A binder for this site on bacterial adenosylcobinamide kinase faces a mixed surface, where hydrophobic helix side chains sit among charged groups and exposed loop backbone. Covering it means displacing water, and every polar group that gets buried needs a suitable partner in return.

Target sequence: MTKRTILLIGGARSGKSNYAEALARETGDDVLFVATAEAGDDEMKRRIEVHKKARPAHWHTLETSCGVGGCIAEDKRIYDVVVLDCITPLTTNVLCKHMAVDGDDVSETAVENDVKVKINSIIEAMRQSSATYIIVSNEVGEGIIPLGASTRIYRDVLGRANQMLANACDEVYLMVAGIPLRIKPQ

Starting minibinder, 68 residues: GYERVKELAREYARMYFADPDNIKYFSGEKEDIHIARATKPGTNIVYYILILADGDDYDVYVAKKPKN

Structure prediction before any mutation:
Amino acid sequence: MTKRTILLIGGARSGKSNYAEALARETGDDVLFVATAEAGDDEMKRRIEVHKKARPAHWHTLETSCGVGGCIAEDKRIYDVVVLDCITPLTTNVLCKHMAVDGDDVSETAVENDVKVKINSIIEAMRQSSATYIIVSNEVGEGIIPLGASTRIYRDVLGRANQMLANACDEVYLMVAGIPLRIKPQ
Amino acid sequence: GYERVKELAREYARMYFADPDNIKYFSGEKEDIHIARATKPGTNIVYYILILADGDDYDVYVAKKPKN
């Protein structure tokens, strides 16, 4: 099969995760699902297990909140498809790492550089792989007037991460109400 | 609206056994991106709760601040 590199972006409940999973099922049998959500207490672990059971049982799952590209590179299996759901928790984890514990100070440069390293690592893993990549992220609009430093930085950094991924992927879709609108190639 | 954002922040704080009654919200009241911080009582464990609003729909993500 011909390798595809696909970015799916959309807002809350846009159907982006569901479409990623459906597309993966249509593309191949050997799927690596990379789940970036932070595992919490026993209740959150139960919710993660329920979500995992909704996916086909034969898919491999890699749970990582950071170092996604490195973790993928360490996995020596050959897959038809890699689904990365989602870039948003990766960016959130980086912001969290750099925020001051007793204040709201955060270096935009430090966050941006850290995210760029992680996104470039994903892009390198994607380019070195024979697998189709389906990457899920949140659409963030252009800010009008930032009301807080950390939220402005988050918007800018996630937006730049999405731009990097959109440039690297061959196909980009905007998810609206469960419907994929292809925006690259036009 | 913002009232729903606060409800979600409290709900997710409870899921991680952080204090739902002592949440610091970073600016973003009229934005579609909200960041909240909650601390697990009796510890120095800190969670950040990211809430992305799209009309009446919300995506929520939680990050645990790593120890130094």

All structures and outcomes here come from computed predictions, not from measured structures or affinities. Each mutant is made from, and compared with, the best design so far, and a mutation carries forward only where I say so.

My guess from the prediction is that p.Phe26His leaves binding about unchanged. In a binder loop, Phe26 rests against target Met99 and Asp104, whereas histidine contacts target Gly103 and hydrogen bonds to its backbone. Binder Tyr48 meanwhile loses its bond to the backbone of target Ala100, so gains and losses may cancel.

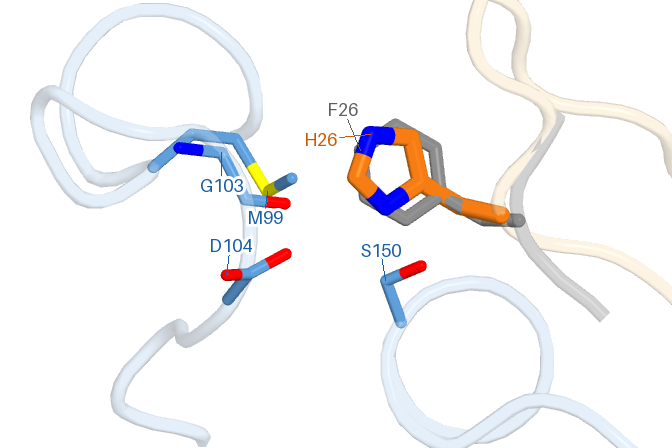
p.Phe26His, with the old side chain in gray, the new one in orange, and target Met99, Gly103, Asp104 and Ser150 in blue. These views use one predicted model apiece and draw its polar contacts as dashes; the text goes by what most predictions agree on, which may be fewer bonds.

Here p.Gly28Ile keeps predicted binding steady. This loop glycine only grazes target Leu147, and isoleucine makes a fuller hydrophobic contact with it. The added contact brings no evident benefit.

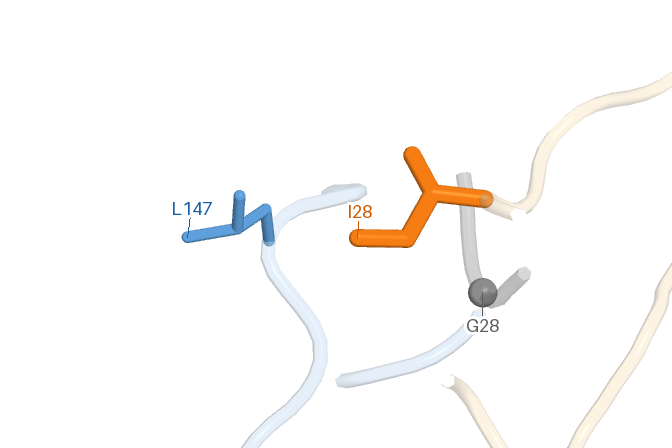
p.Gly28Ile beside target Leu147.

From what the model says, p.Leu50Phe likely enhances binding. On the binder's second strand, Leu50 meets target Thr92 and Tyr154. Phenylalanine keeps both and also reaches target Leu95, suggesting that the larger ring fills this helical patch better. Binder Leu52 and Tyr61 gain packing against target Tyr154 and Asn138 respectively, while binder Pro66 leaves target Lys97. This mutation carries forward.

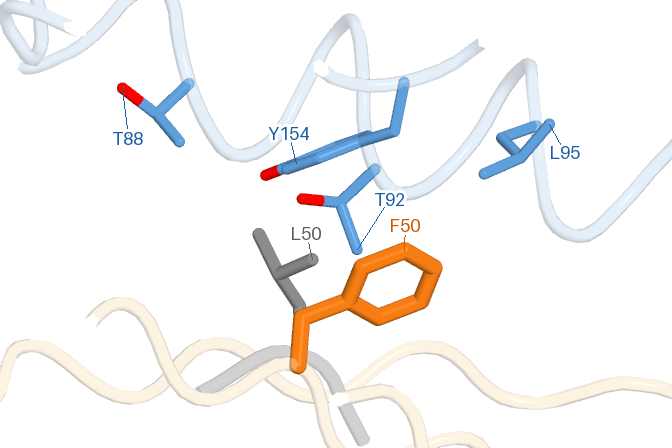
p.Leu50Phe with target Thr88, Thr92, Leu95 and Tyr154.

If p.Asp57Val is introduced, binding is expected to weaken greatly. Asp57, on the binder's third strand, forms a salt bridge with target Arg13. Valine still touches target Ala12 and Arg13 but cannot pair with the charge, which is the likely cause. Binder Glu31, Arg37 and Asp54 also lose hydrogen bonds to the target backbone, and new contacts, including a salt bridge from binder Lys24 to target Asp104, do not compensate.

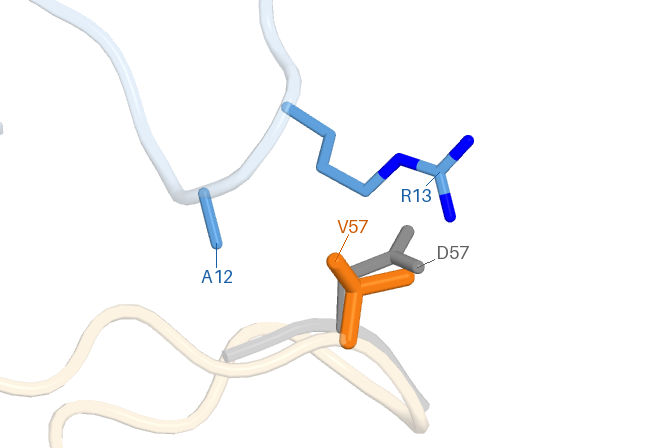
p.Asp57Val with target Ala12 and Arg13.

My reading of the prediction is that p.Val62Asp weakens binding sharply. This third-strand valine has only marginal contact with target Glu38 and Asn93, and the mutant cannot be placed reliably on the target, so there are no new contacts to interpret. Aspartate is a poor strand former and might disturb the fold, but that is conjecture.

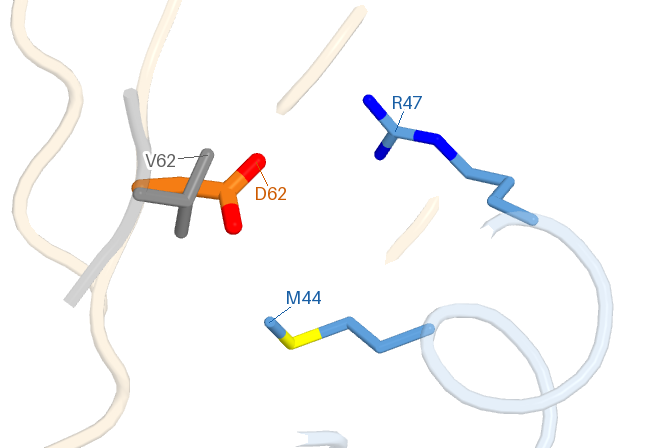
p.Val62Asp with target Met44 and Arg47.

Here p.Leu52Ala lowers modelled binding. From the second strand, leucine lies against target Asn138 and Tyr154, while alanine hardly reaches the former and loses the latter. The short side chain probably leaves a gap. Among other shifts, binder Tyr61 also loses its packing against target Asn138.

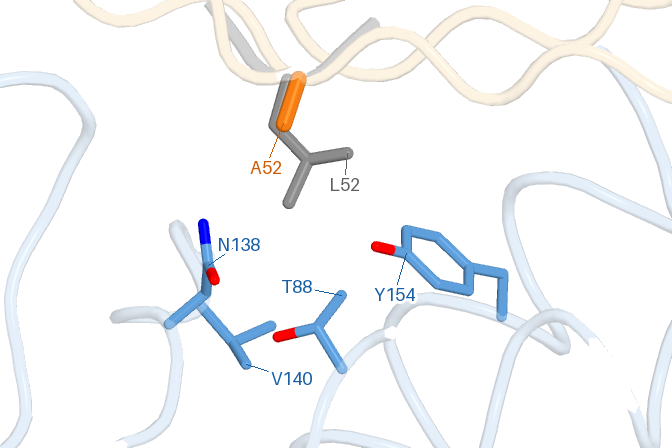
p.Leu52Ala among target Thr88, Asn138, Val140 and Tyr154.

According to the model, p.Lys64His likely enhances binding. The third-strand lysine merely brushes target Glu38, Gly40 and Cys96, whereas histidine settles against Glu38. A compact ring may fit beside this target loop better than a long, flexible chain, even though binder Met15 loses contact with target Arg47. His64 joins Phe50 in the best design so far.

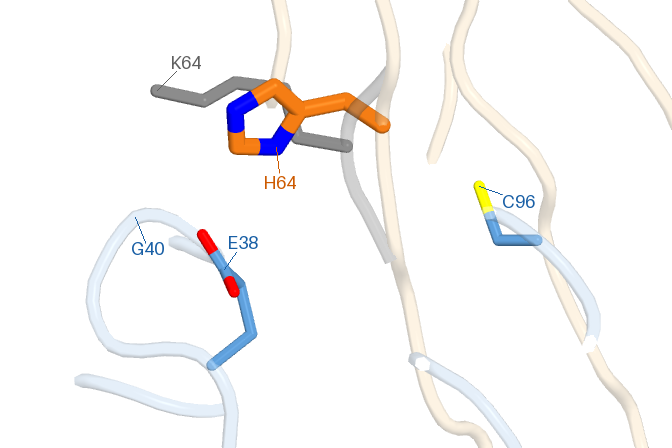
p.Lys64His with target Glu38, Gly40 and Cys96.

If p.Phe17Gly is introduced, predicted binding stays about the same. In this background neither residue at this loop position holds a lasting contact with the target, so there is little to lose. Binder Ala63 picks up a contact with target Thr92, to no clear effect.

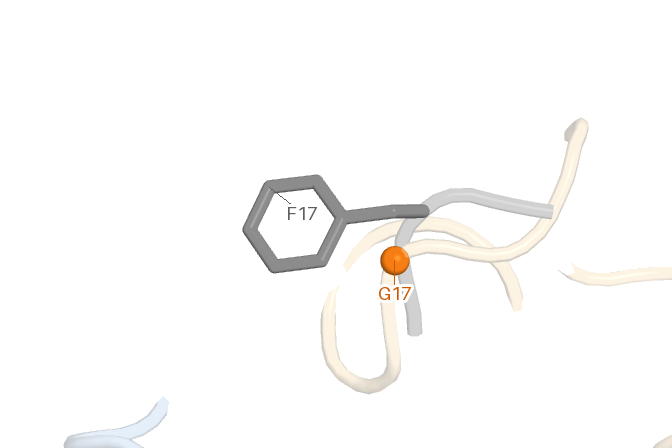
p.Phe17Gly, with no target residue near enough to be drawn.

Going by the model, my guess is that p.Asp59Gln weakens binding. On the third strand, Asp59 touches target Ala12, hydrogen bonds to target Asn138 and forms a salt bridge with target Lys16. Glutamine retains the Ala12 and Asn138 interactions and adds a bond to the Ala12 backbone, but the salt bridge goes, along with some packing by binder Asp54, Asp57 and Tyr61. A neutral hydrogen bond seems a poor replacement for this charge pair.

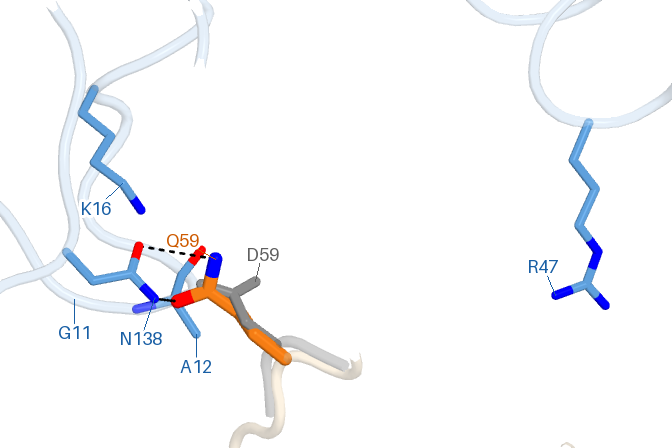
p.Asp59Gln with target Gly11, Ala12, Lys16, Arg47 and Asn138.

Here p.Phe50Tyr lowers computed binding. The ring still meets target Thr92, Leu95 and Tyr154, and tyrosine adds a hydrogen bond to the backbone of target Cys96, while binder Tyr61 loses packing against target Asn138. Burying or accommodating the hydroxyl may cost more than the new bond returns.

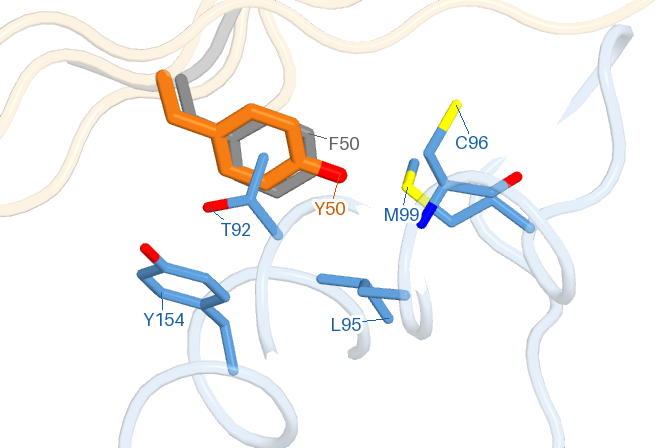
p.Phe50Tyr among target Thr92, Leu95, Cys96, Met99 and Tyr154.

From what the model says, p.Asp32Asn likely has little effect on binding. The loop aspartate's salt bridge with target Arg155 becomes a hydrogen bond, and asparagine also bonds to the backbone of target Glu142. That looks like an even trade.

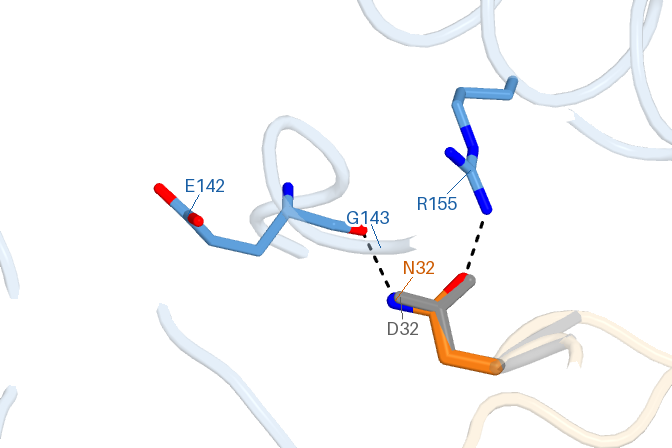
p.Asp32Asn with target Glu142, Gly143 and Arg155.

If p.Thr39Phe goes into the binder, binding is predicted to improve. Threonine at this first-strand position has no consistent target contact, but phenylalanine reaches Val101 in a target loop. Binder Lys40 also gains a salt bridge with target Glu43, while binder Lys65 loses its bond to the backbone of target Lys97. Covering the valine and adding the charge pair may both help. Phe39 carries forward.

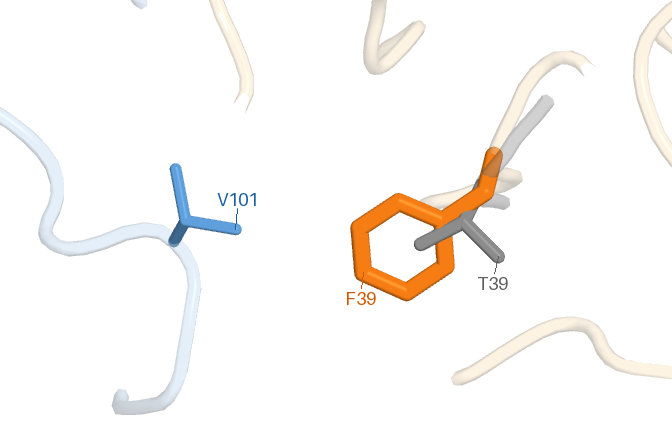
p.Thr39Phe beside target Val101.

My guess for p.Asp32Asn, now alongside Phe39, is that it again leaves modelled binding unchanged. Asparagine bonds to the backbone of target Glu142, this time with no bond to target Arg155 replacing the salt bridge. This particular charge pair appears dispensable.

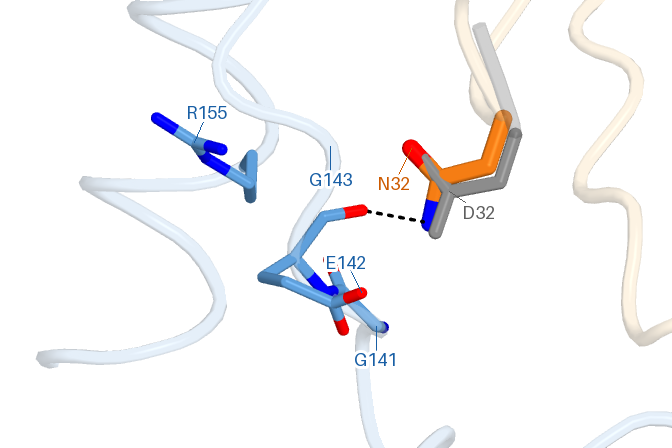
p.Asp32Asn with target Gly141, Glu142, Gly143 and Arg155.

Here p.Phe17Tyr keeps predicted binding level. In the best design so far, binder Phe17 now lies against Met44 and Arg47 on a target helix. Tyrosine does the same, and its hydroxyl adds no evident interaction.

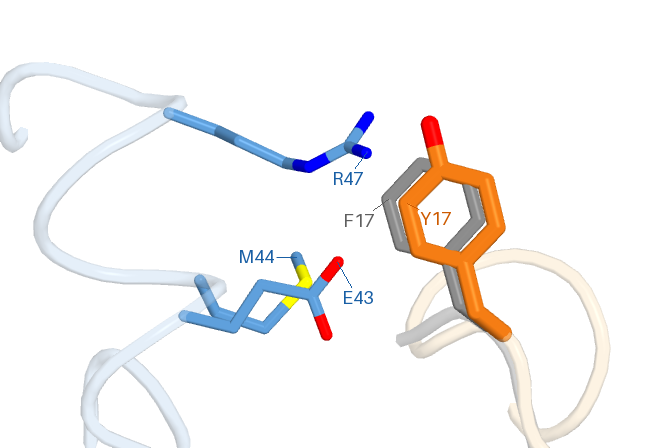
p.Phe17Tyr with target Glu43, Met44 and Arg47.

The model suggests that p.Phe17Gly, repeated in this background, has little effect on binding. Glycine gives up target Met44 and Arg47 and only skims target Asp41. Binder Lys40 loses its salt bridges to target Asp41 and Glu43, and binder Ile45 also leaves Asp41. Binder Tyr48 and Lys65 regain bonds to the backbone of target Ala100 and Lys97, which may offset those losses.

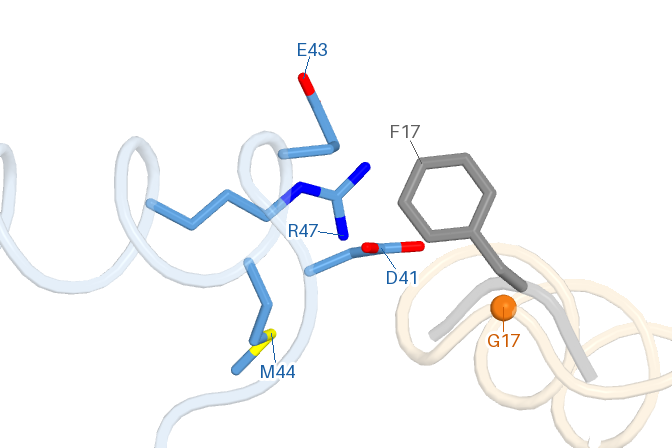
p.Phe17Gly with target Asp41, Glu43, Met44 and Arg47.

If p.Glu31Arg is introduced, binding is expected to weaken. The loop glutamate contacts target Leu147 and hydrogen bonds to its backbone and to target Thr151. Arginine lies along target Ile145 and Leu147 but makes neither bond. This spot probably prefers a hydrogen-bond acceptor, and a positive charge may be unwelcome near target Arg155.

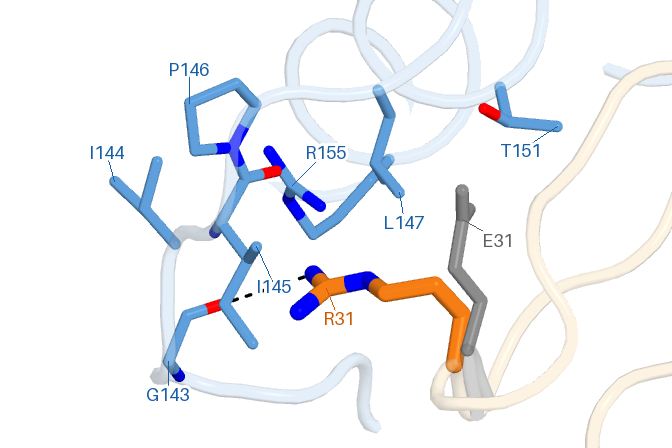
p.Glu31Arg with target residues including Ile145, Leu147, Thr151 and Arg155.

I read the prediction for p.Phe50Gln as a large loss of binding. Glutamine touches and hydrogen bonds to target Thr92 and Tyr154 but no longer reaches target Leu95, and binder Phe17, Lys40 and Ile45 lose contacts too. Taken with leucine and tyrosine at this position, the result suggests that nonpolar bulk matters more here than hydrogen bonding.

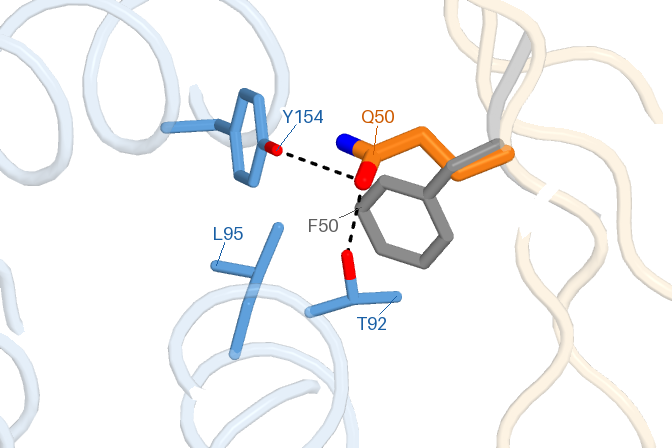
p.Phe50Gln with target Thr92, Leu95 and Tyr154.

Here p.Tyr58Met keeps computed binding steady. Either side chain at this third-strand position makes only glancing contact with target Ala12. Binder Val46 loses contact with target Val101, and binder Asp54 loses its bond to the target Ala12 backbone, without an apparent penalty.

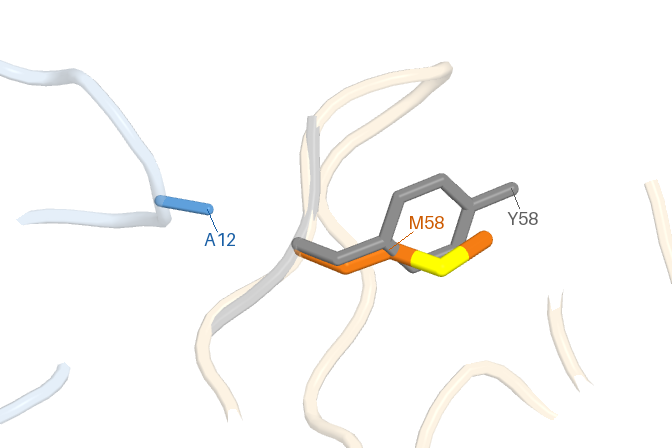
p.Tyr58Met beside target Ala12.

The best design overall is p.Thr39Phe + p.Leu50Phe + p.Lys64His. It is predicted to bind far better than the starting design, and its interface is modelled with confidence.

Final sequence: GYERVKELAREYARMYFADPDNIKYFSGEKEDIHIARAFKPGTNIVYYIFILADGDDYDVYVAHKPKN

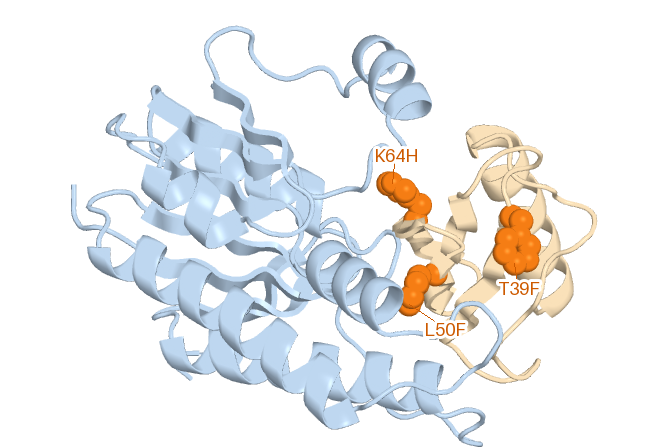
The final complex, with the target in pale blue, the binder in pale orange, and the side chains changed by p.Thr39Phe + p.Leu50Phe + p.Lys64His as orange spheres.

For this target, the predictions favor a binder sheet with a hydrophobic center. Binder position 50 does best with phenylalanine against target Thr92, Leu95 and Tyr154, supported by the bulk of leucine at 52. They also favor phenylalanine at 39 over target Val101, and histidine at 64, which in the final complex hydrogen bonds to target Glu38. Around that center they favor acidic side chains: binder Asp57 for target Arg13, Asp59 for target Lys16, and Glu31 for target Thr151 and the Leu147 backbone.

Binder positions 17, 26, 28, 32 and 58 tolerate the substitutions tried. The predictions argue against adding polar groups at 50, trimming 52 to alanine, neutralizing 57 or 59, reversing the charge at 31, or putting aspartate in place of binder Val62, even though that valine has so little contact with the target.